Mutating a nanobody against a DUF1292 domain-containing protein

A phenylalanine on one strand of the target, a DUF1292 domain-containing protein from Bacteroidota, lies among histidine, valine and tyrosine side chains from a nanobody's CDR2 loop. This structure, like every structure and binding outcome below, is a prediction with no experimental measurement behind it.

Target sequence: MAKKRVVIDYDKLPEDTINRIKMVYPDGYEDNLITFTNAEGRYISALPFETEEIYYLIRMTAGEARQIVKDDDDFDSEGKLRGDFADEVEADDAEDEESEEYLDDNYDEAENVKDEPYEE

Starting nanobody, numbered sequentially along the chain: QLQLQESGPGLVKPSETLSLTCTVSGGSVSNIFDNWGWIRQPPGKGLEWIGHIVGGVFTYYEPSLENRVTISVDTSKNQFSLKLSSVTAADTAVYYCARNLGRDRVGHRGQGTLVTVSS

The two are predicted to dock like this:
């Protein structure tokens, strides 16, 4: 079964998607980045994230990953997700059963290969 | 541990499709943290990146080949494949499958298989 494929910058993600990403990566993002070569021979650095419907590659460098966690009040000073985060998110979801994932129309499938990845 | 093995015909006629399979053991072709791909080495030349698939779903191909190349995954057999259409003698090379391939980096790779394009 082919899922929809999305390559996107972190700051373009809907809040619901960001909340799901935090629950998958409660120790932050830097250690979970992958790097790979795009068709132009440049390395892309990205955080992989999969839902039932969508594969994401979320573009971020190691430096951006550190800054994102540092700036996010849901992560503590050690870069760990606060322990009550999942309970808080589940309470919000129970009030609204609609899908809250959004895809900006400025991204297409993974075959958009003009990204400029960070070299490892 | 991780092992990669190439398989497929060693002789392909001009204008036909080169088709190779890489069987993976000790890892999963659908792992979202890995890429799986193909490189080749034509006689007397250096390694050439063909392309790879990231997380089993995102494909990236060498631009000069992209109109002729398809890389795909069979998760039920834990394999990934290369199809290169409309081959000529210039496509004669040793073909390798690999994990975590880059244009100037080769991760863990198989032993290689020679494919000759000849009538």
């Amino acid at each position: 079964m082919a899922k929809k494929r999305v390559v996107i910058d972190y700051d373009k993600l809907p809040e619901d998607t960001i909340n799901r990403i935090k629950m998958v990566y409660p120790d932050g993002y830097e250690d979970n980045l992958i790097t790979f070569t795009n068709a132009e021979g440049r390395y892309i650095s990205a955080l992989p994230f999969e839902t039932e419907e969508i594969y994401y590659l979320i573009r971020m460098t190691a430096g951006e990953a550190r800054q994102i966690v540092k700036d996010d009040d849901d992560f503590d000073s050690e870069g760990k997700l606060r322990g009550d985060f999942a309970d808080e998110v589940e309470a919000d979801d129970a009030e609204d059963e609609e899908s809250e994932e959004y895809l900006d129309d400025n991204y297409d499938e993974a075959e958009n290969v003009k990204d400029e990845p960070y070299e490892e | 541990q991780l092992q990669l093995q190439e398989s497929g015909p060693g002789l392909v006629k001009p204008s036909e499709t080169l088709s190779l399979t890489c069987t993976v053991s000790g890892g999963s072709v659908s792992n979202i943290f890995d890429n799986w791909g193909w490189i080749r080495q034509p006689p007397g030349k250096g390694l050439e990146w063909i392309g790879h698939i990231v997380g089993g779903v995102f494909t990236y191909y060498e631009p000069s080949l992209e109109n002729r190349v398809t890389i795909s995954v069979d998760t039920s057999k834990n394999q990934f494949s290369l199809k290169l259409s409309s081959v000529t003698a210039a496509d004669t090379a040793v073909y390798y499958c690999a994990r975590n391939l880059g244009r100037d980096r080769v991760g863990h790779r198989g032993q290689g298989t020679l494919v000759t394009v000849s009538s």

That phenylalanine is target F36, and its nanobody neighbours are H52, V54 and Y60. Each mutant is made from, and compared with, the working design, meaning the best nanobody so far.

With V57→A in CDR2, predicted affinity stays about the same. Alanine keeps valine's backbone hydrogen bond to target R5 and its contacts with target R5 and Y55, so the extra methyl groups seem dispensable. Nearby, nanobody G55 gains a backbone hydrogen bond to target Y55, while nanobody V54 loses touch with target L57. The working design keeps valine.

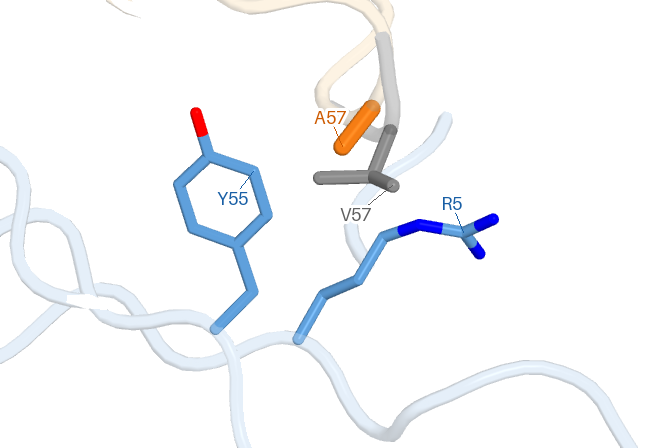
V57→A beside target R5 and Y55, with the old side chain gray, the new one orange and target residues blue. These views use one predicted model apiece and draw its polar contacts as dashes; the description keeps to bonds found in a majority of the models.

Should F33→N be made in CDR1, recognition of the target is expected to deteriorate sharply. Phenylalanine rests against target Y25, N32, I34 and P48, a largely nonpolar patch, whereas the mutant cannot be placed reliably on the target. A short, polar amide is probably a poor cover for that surface.

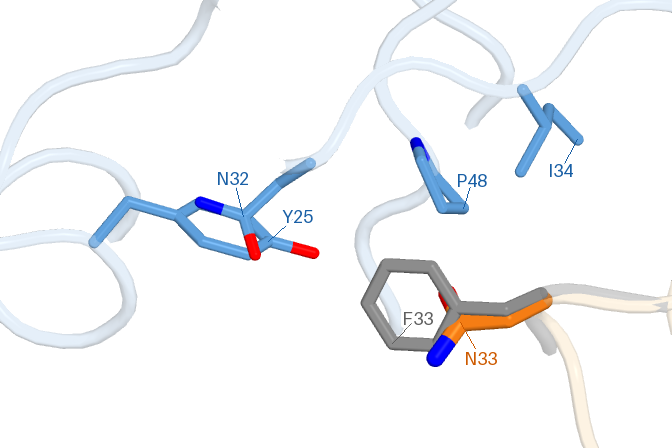
F33→N with target Y25, N32, I34 and P48.

In the F33→M mutant, predicted recognition is far poorer. Methionine is hydrophobic, yet no dependable binding arrangement emerges. This suggests that the patch around target Y25 and P48 needs the shape of a flat, rigid ring as well as nonpolar character.

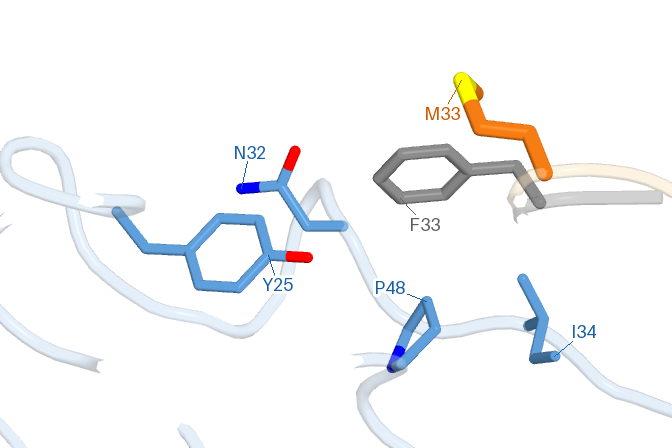
F33→M with target Y25, N32, I34 and P48.

Predicted affinity for the CDR3 mutant D104→W/R105→V goes down steeply. Beforehand, D104 only grazes target Y43 and R105 has no lasting partner; afterwards, the nanobody's position is uncertain. Two charges give way to hydrophobic groups, but the sparse contacts do not explain the loss, and neither mutation can be singled out.

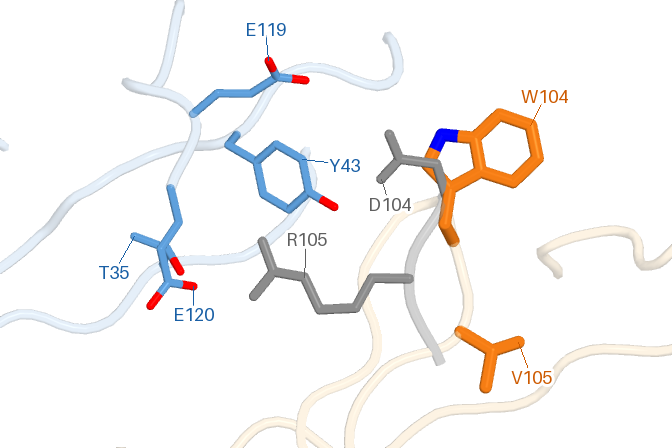
D104→W/R105→V with target T35, Y43, E119 and E120.

If G55→M/Y60→I is made in CDR2, modelled recognition deteriorates greatly. G55 brushes target Y55 and Y60 lies against target F36 and N38, while the mutant has no trustworthy placement. Crowding by the long methionine, loss of the aromatic ring, or both could be responsible.

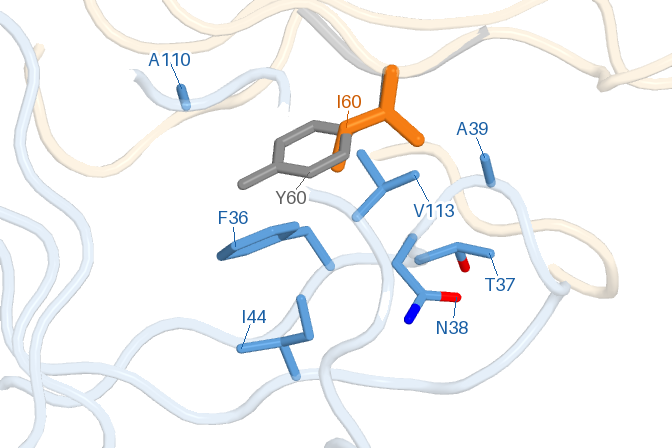
Y60→I near target F36, T37, N38 and A39.

In the V57→I mutant, predicted recognition is poorer. Valine's contacts with target R5 and Y55 can no longer be confirmed, because the complex becomes uncertain. Since alanine is tolerated, the likely lesson is that this position has little spare room beside its backbone hydrogen bond.

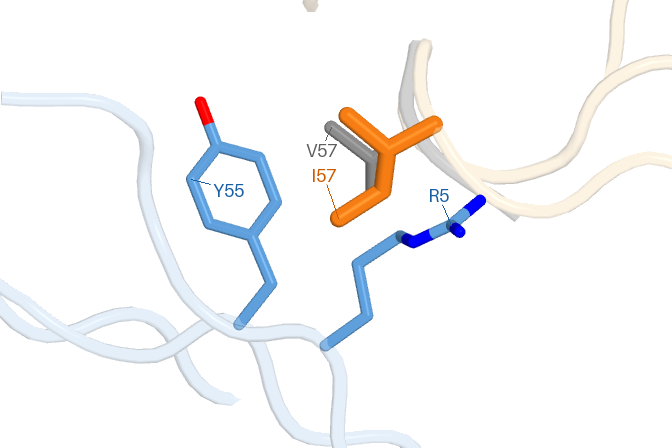
V57→I beside target R5 and Y55.

Predicted affinity for G55→I/L101→I goes down. G55 in CDR2 has only a glancing contact with target Y55, L101 in CDR3 has no steady one, and the mutant's binding mode is unresolved. Isoleucine branches close to the backbone and might constrain either loop, but the contacts do not settle the cause.

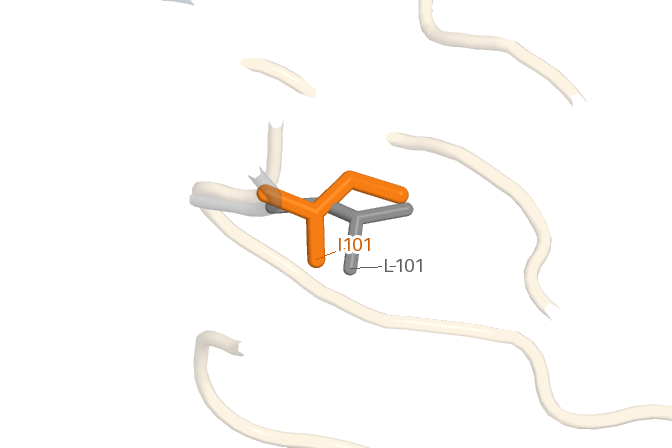
L101→I, with no target residue close enough to be drawn.

Should F33→T be made, recognition is predicted to deteriorate severely. The ring that spans target Y25, N32, I34 and P48 is gone, and no reliable complex forms in the model. Small, polar threonine presumably cannot reach across the same patch.

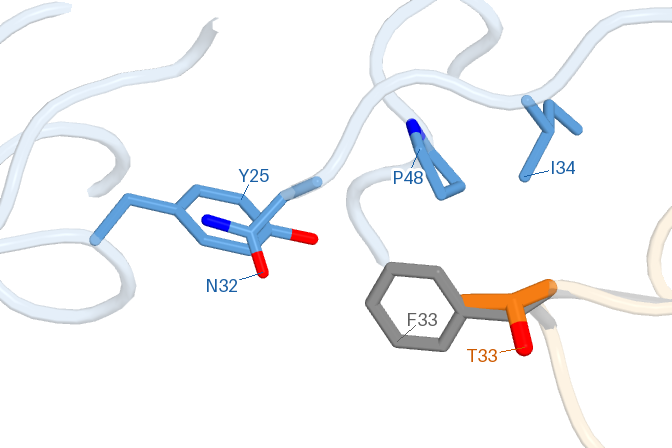
F33→T with target Y25, N32, I34 and P48.

In the CDR2 mutant F58→V, computed recognition is much poorer. Phenylalanine bridges target R5, V6 and V7 on one strand and Y55 and L57 on another, and also meets target A110. With valine the placement is doubtful, probably because so short a side chain cannot span the strands. The working design is still the starting sequence.

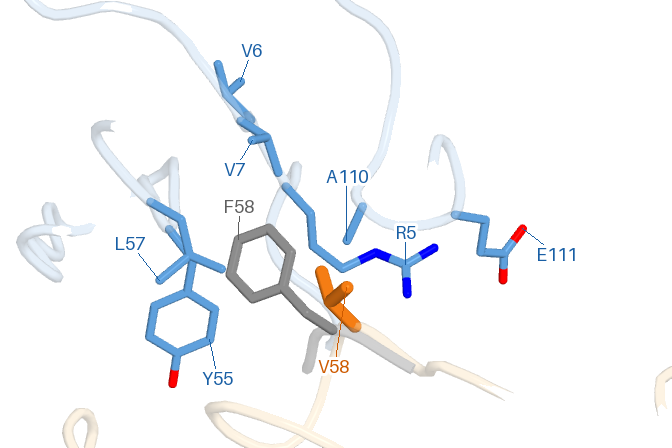
F58→V among target R5, V6, V7, Y55 and L57.

Predicted affinity for Y60→F/G102→L goes up. In CDR2, F60 keeps the tyrosine's contacts with target F36 and N38 and adds T37. In CDR3, glycine only skims target T37 and Y43, whereas leucine settles against target T35. The nanobody shifts, bringing its I32 against target E50. Shedding a hydroxyl and adding a nonpolar side chain may both improve packing, though their shares cannot be separated. Both mutations enter the working design.

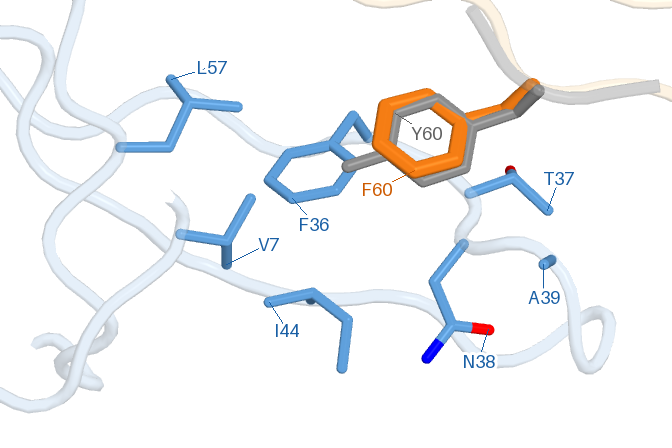
Y60→F near target F36, T37 and N38.

If F33→Y/L102→N is made, expected recognition deteriorates. In a shifted complex, Y33 gains a hydrogen bond to target Y25 but loses contact with target N32. N102 trades leucine's contact with target T35 for F36 and Y43, and forms hydrogen bonds with target T37. New hydrogen bonds need not help, perhaps because polar groups must give up water to make them.

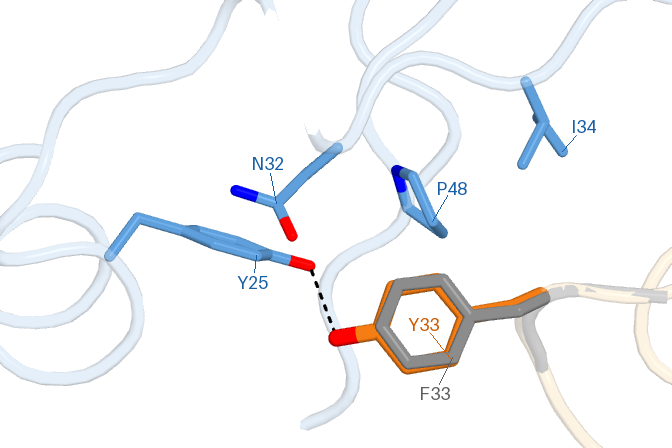
F33→Y with target Y25, N32, I34 and P48.

In the D104→G mutant, predicted recognition is better. Aspartate has no steady target contact at this stage, and glycine merely brushes target Y43. The gain appears to come through its CDR3 neighbours: as the nanobody shifts, R103 makes a backbone hydrogen bond to target Y43 and R105 leans on the same residue. Glycine's flexibility, or removal of the charge, may let the loop fit more closely. G104 is carried forward.

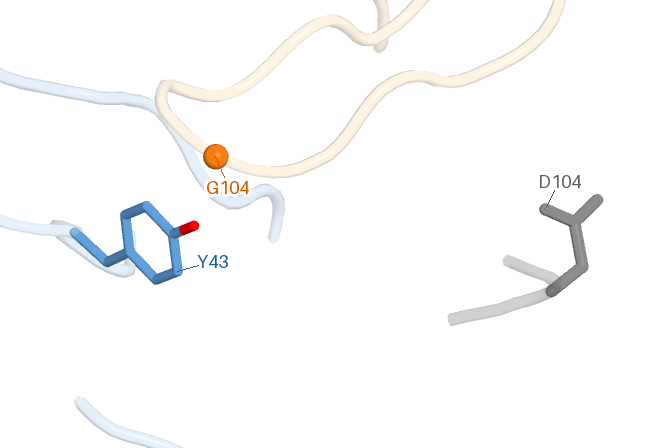
D104→G beside target Y43.

Predicted affinity for R103→G falls a long way. Arginine lies against target T37, and its backbone hydrogen-bonds to target T37 and Y43. Glycine retains only the bond to T37, the nanobody moves, and its R105 loses target Y43. Even backbone contacts can apparently depend on a side chain to hold the loop in place.

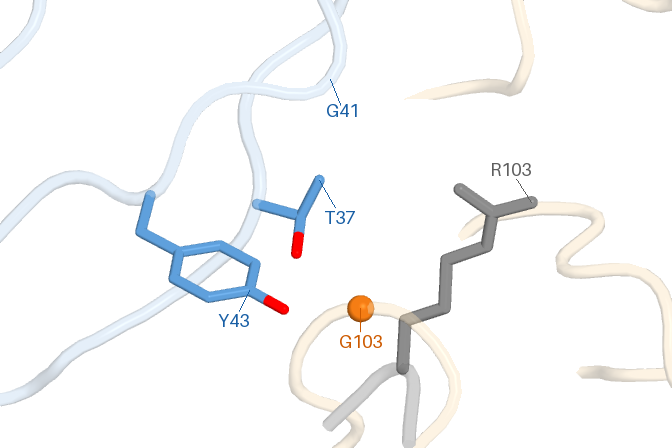
R103→G with target T37, G41 and Y43.

Should F33→L/L102→I be made, modelled recognition will deteriorate sharply. In the working design, F33 covers the patch around target P48, and L102 now reaches target T35, F36 and Y43. The mutant cannot be positioned with confidence. Both replacements are hydrophobic, which points to shape as the problem at one or both sites.

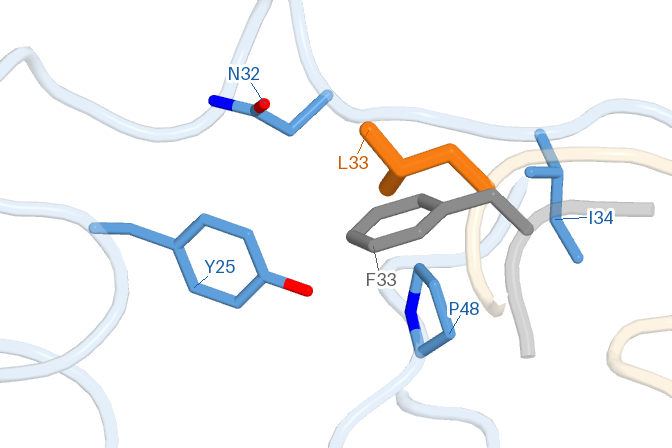
F33→L with target Y25, N32, I34 and P48.

In the F33→Y/L102→F mutant, predicted recognition is far poorer. Neither position's contacts can be followed into the uncertain complex. A hydroxyl may suit the patch around target I34 badly, or a rigid ring may crowd target T35, F36 and Y43; the pair does not distinguish these.

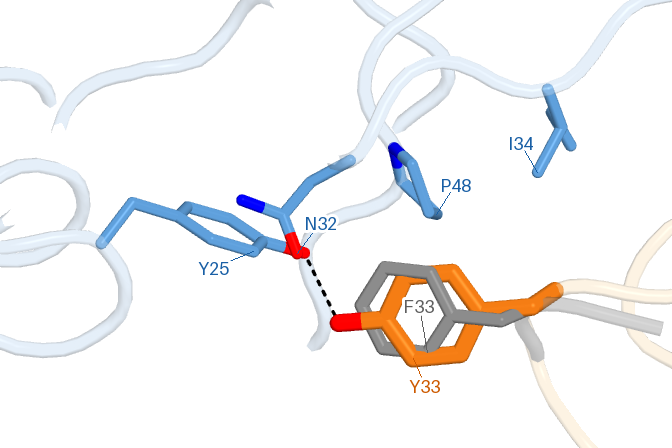
F33→Y with target Y25, N32, I34 and P48.

Predicted affinity for F58→Y drops steeply. Phenylalanine sits among target R5, V6, V7, Y55 and L57, and one added hydroxyl leaves the nanobody without a dependable placement. Taken with the valine result, this suggests a close, mostly nonpolar fit that needs the ring and has no room for a polar tip.

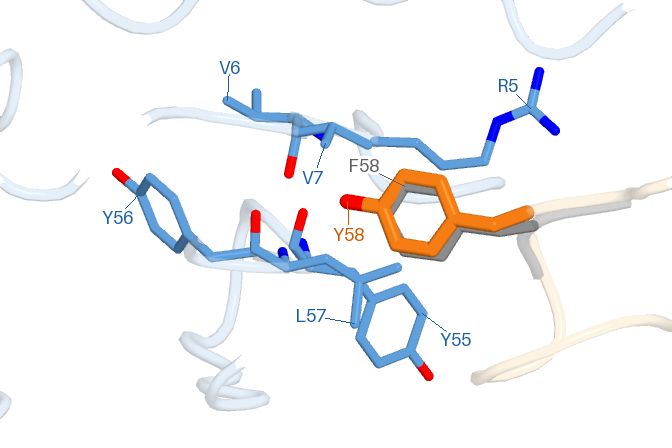
F58→Y among target R5, V6, V7, Y55, Y56 and L57.

If F60→Y/L102→G is made, recognition is expected to deteriorate greatly. Restoring these starting residues puts a hydroxyl back near target F36, T37 and N38 and removes the leucine from target T35, F36 and Y43, and the binding mode becomes unclear. The F60 and L102 pair thus seems to remain important with G104 present.

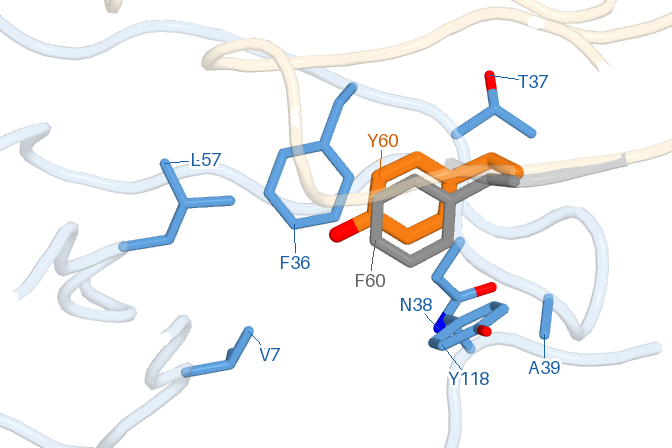
F60→Y near target F36, T37, N38 and A39.

In the F33→W mutant, computed recognition is poorer. Tryptophan still meets target Y25, I34 and P48 but loses N32. The setback is milder than those seen earlier with nonaromatic residues, consistent with a patch that prefers a ring and fits phenylalanine best.

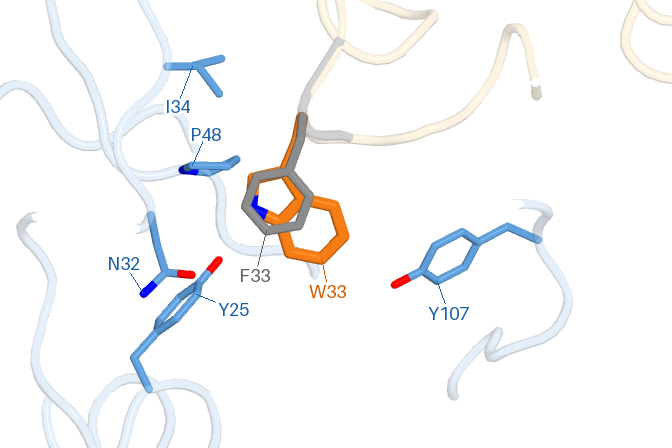
F33→W with target Y25, N32, I34 and P48.

Predicted affinity for G55→A goes up. Glycine's light touch on target Y55 gives way to equally light contacts with target P48 and L57, and nanobody N35 in CDR1 gains a hydrogen bond to the backbone of target T35. A methyl group may steady CDR2 or fill a small nonpolar gap. Methionine and isoleucine may be too large here, though neither is tested alone. A55 joins the working design.

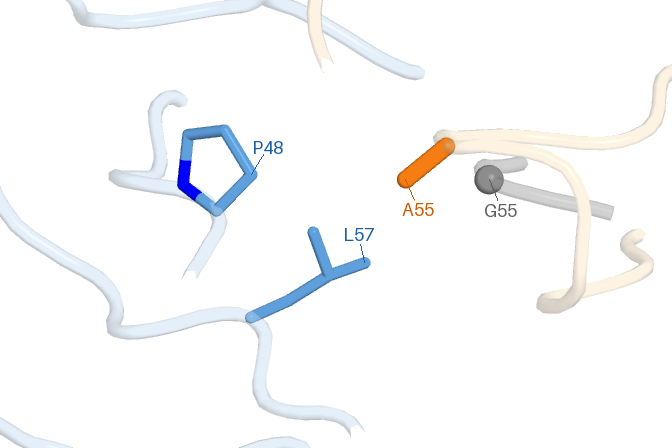
G55→A beside target P48 and L57.

The best design overall carries G55→A/Y60→F/G102→L/D104→G. It is predicted to bind far better than the starting nanobody, although confidence in its modelled interface is only moderate.

Final sequence: QLQLQESGPGLVKPSETLSLTCTVSGGSVSNIFDNWGWIRQPPGKGLEWIGHIVAGVFTFYEPSLENRVTISVDTSKNQFSLKLSSVTAADTAVYYCARNLLRGRVGHRGQGTLVTVSS

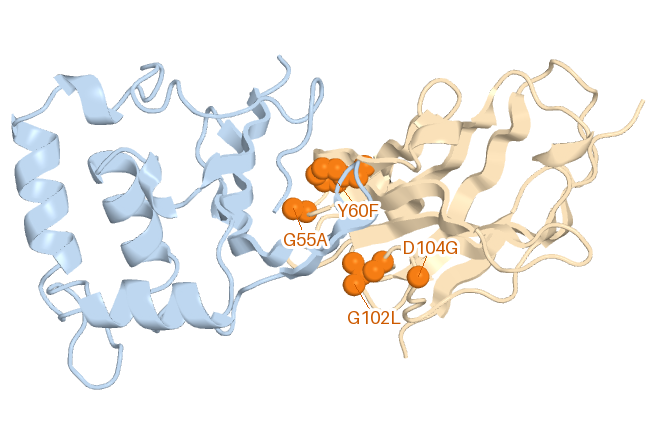
The whole final complex, with the target pale blue, the nanobody pale orange and side chains that differ from the start as orange spheres.

Against this target, the predictions favor phenylalanine at nanobody position 33, over target Y25, N32, I34 and P48, and at position 58, between the strands bearing target V7 and L57. Every replacement tried at either position lowers predicted binding, even when it is aromatic. Around target F36, they favor the nonpolar pair of nanobody F60 and L102.

The modelled interface also rests on hydrogen bonds involving backbone atoms: nanobody N35 to target T35, nanobody H52 to target T37, nanobody V57 to target R5, and nanobody R103 to target T37 and Y43. Around these, the predictions favor keeping arginine at nanobody position 103 and using small residues nearby, with glycine at 104, alanine at 55, and valine or alanine at 57. They argue against enlarging position 57, stripping the side chain from 103, or exchanging the nonpolar F33 and L102 for polar residues merely to gain hydrogen bonds.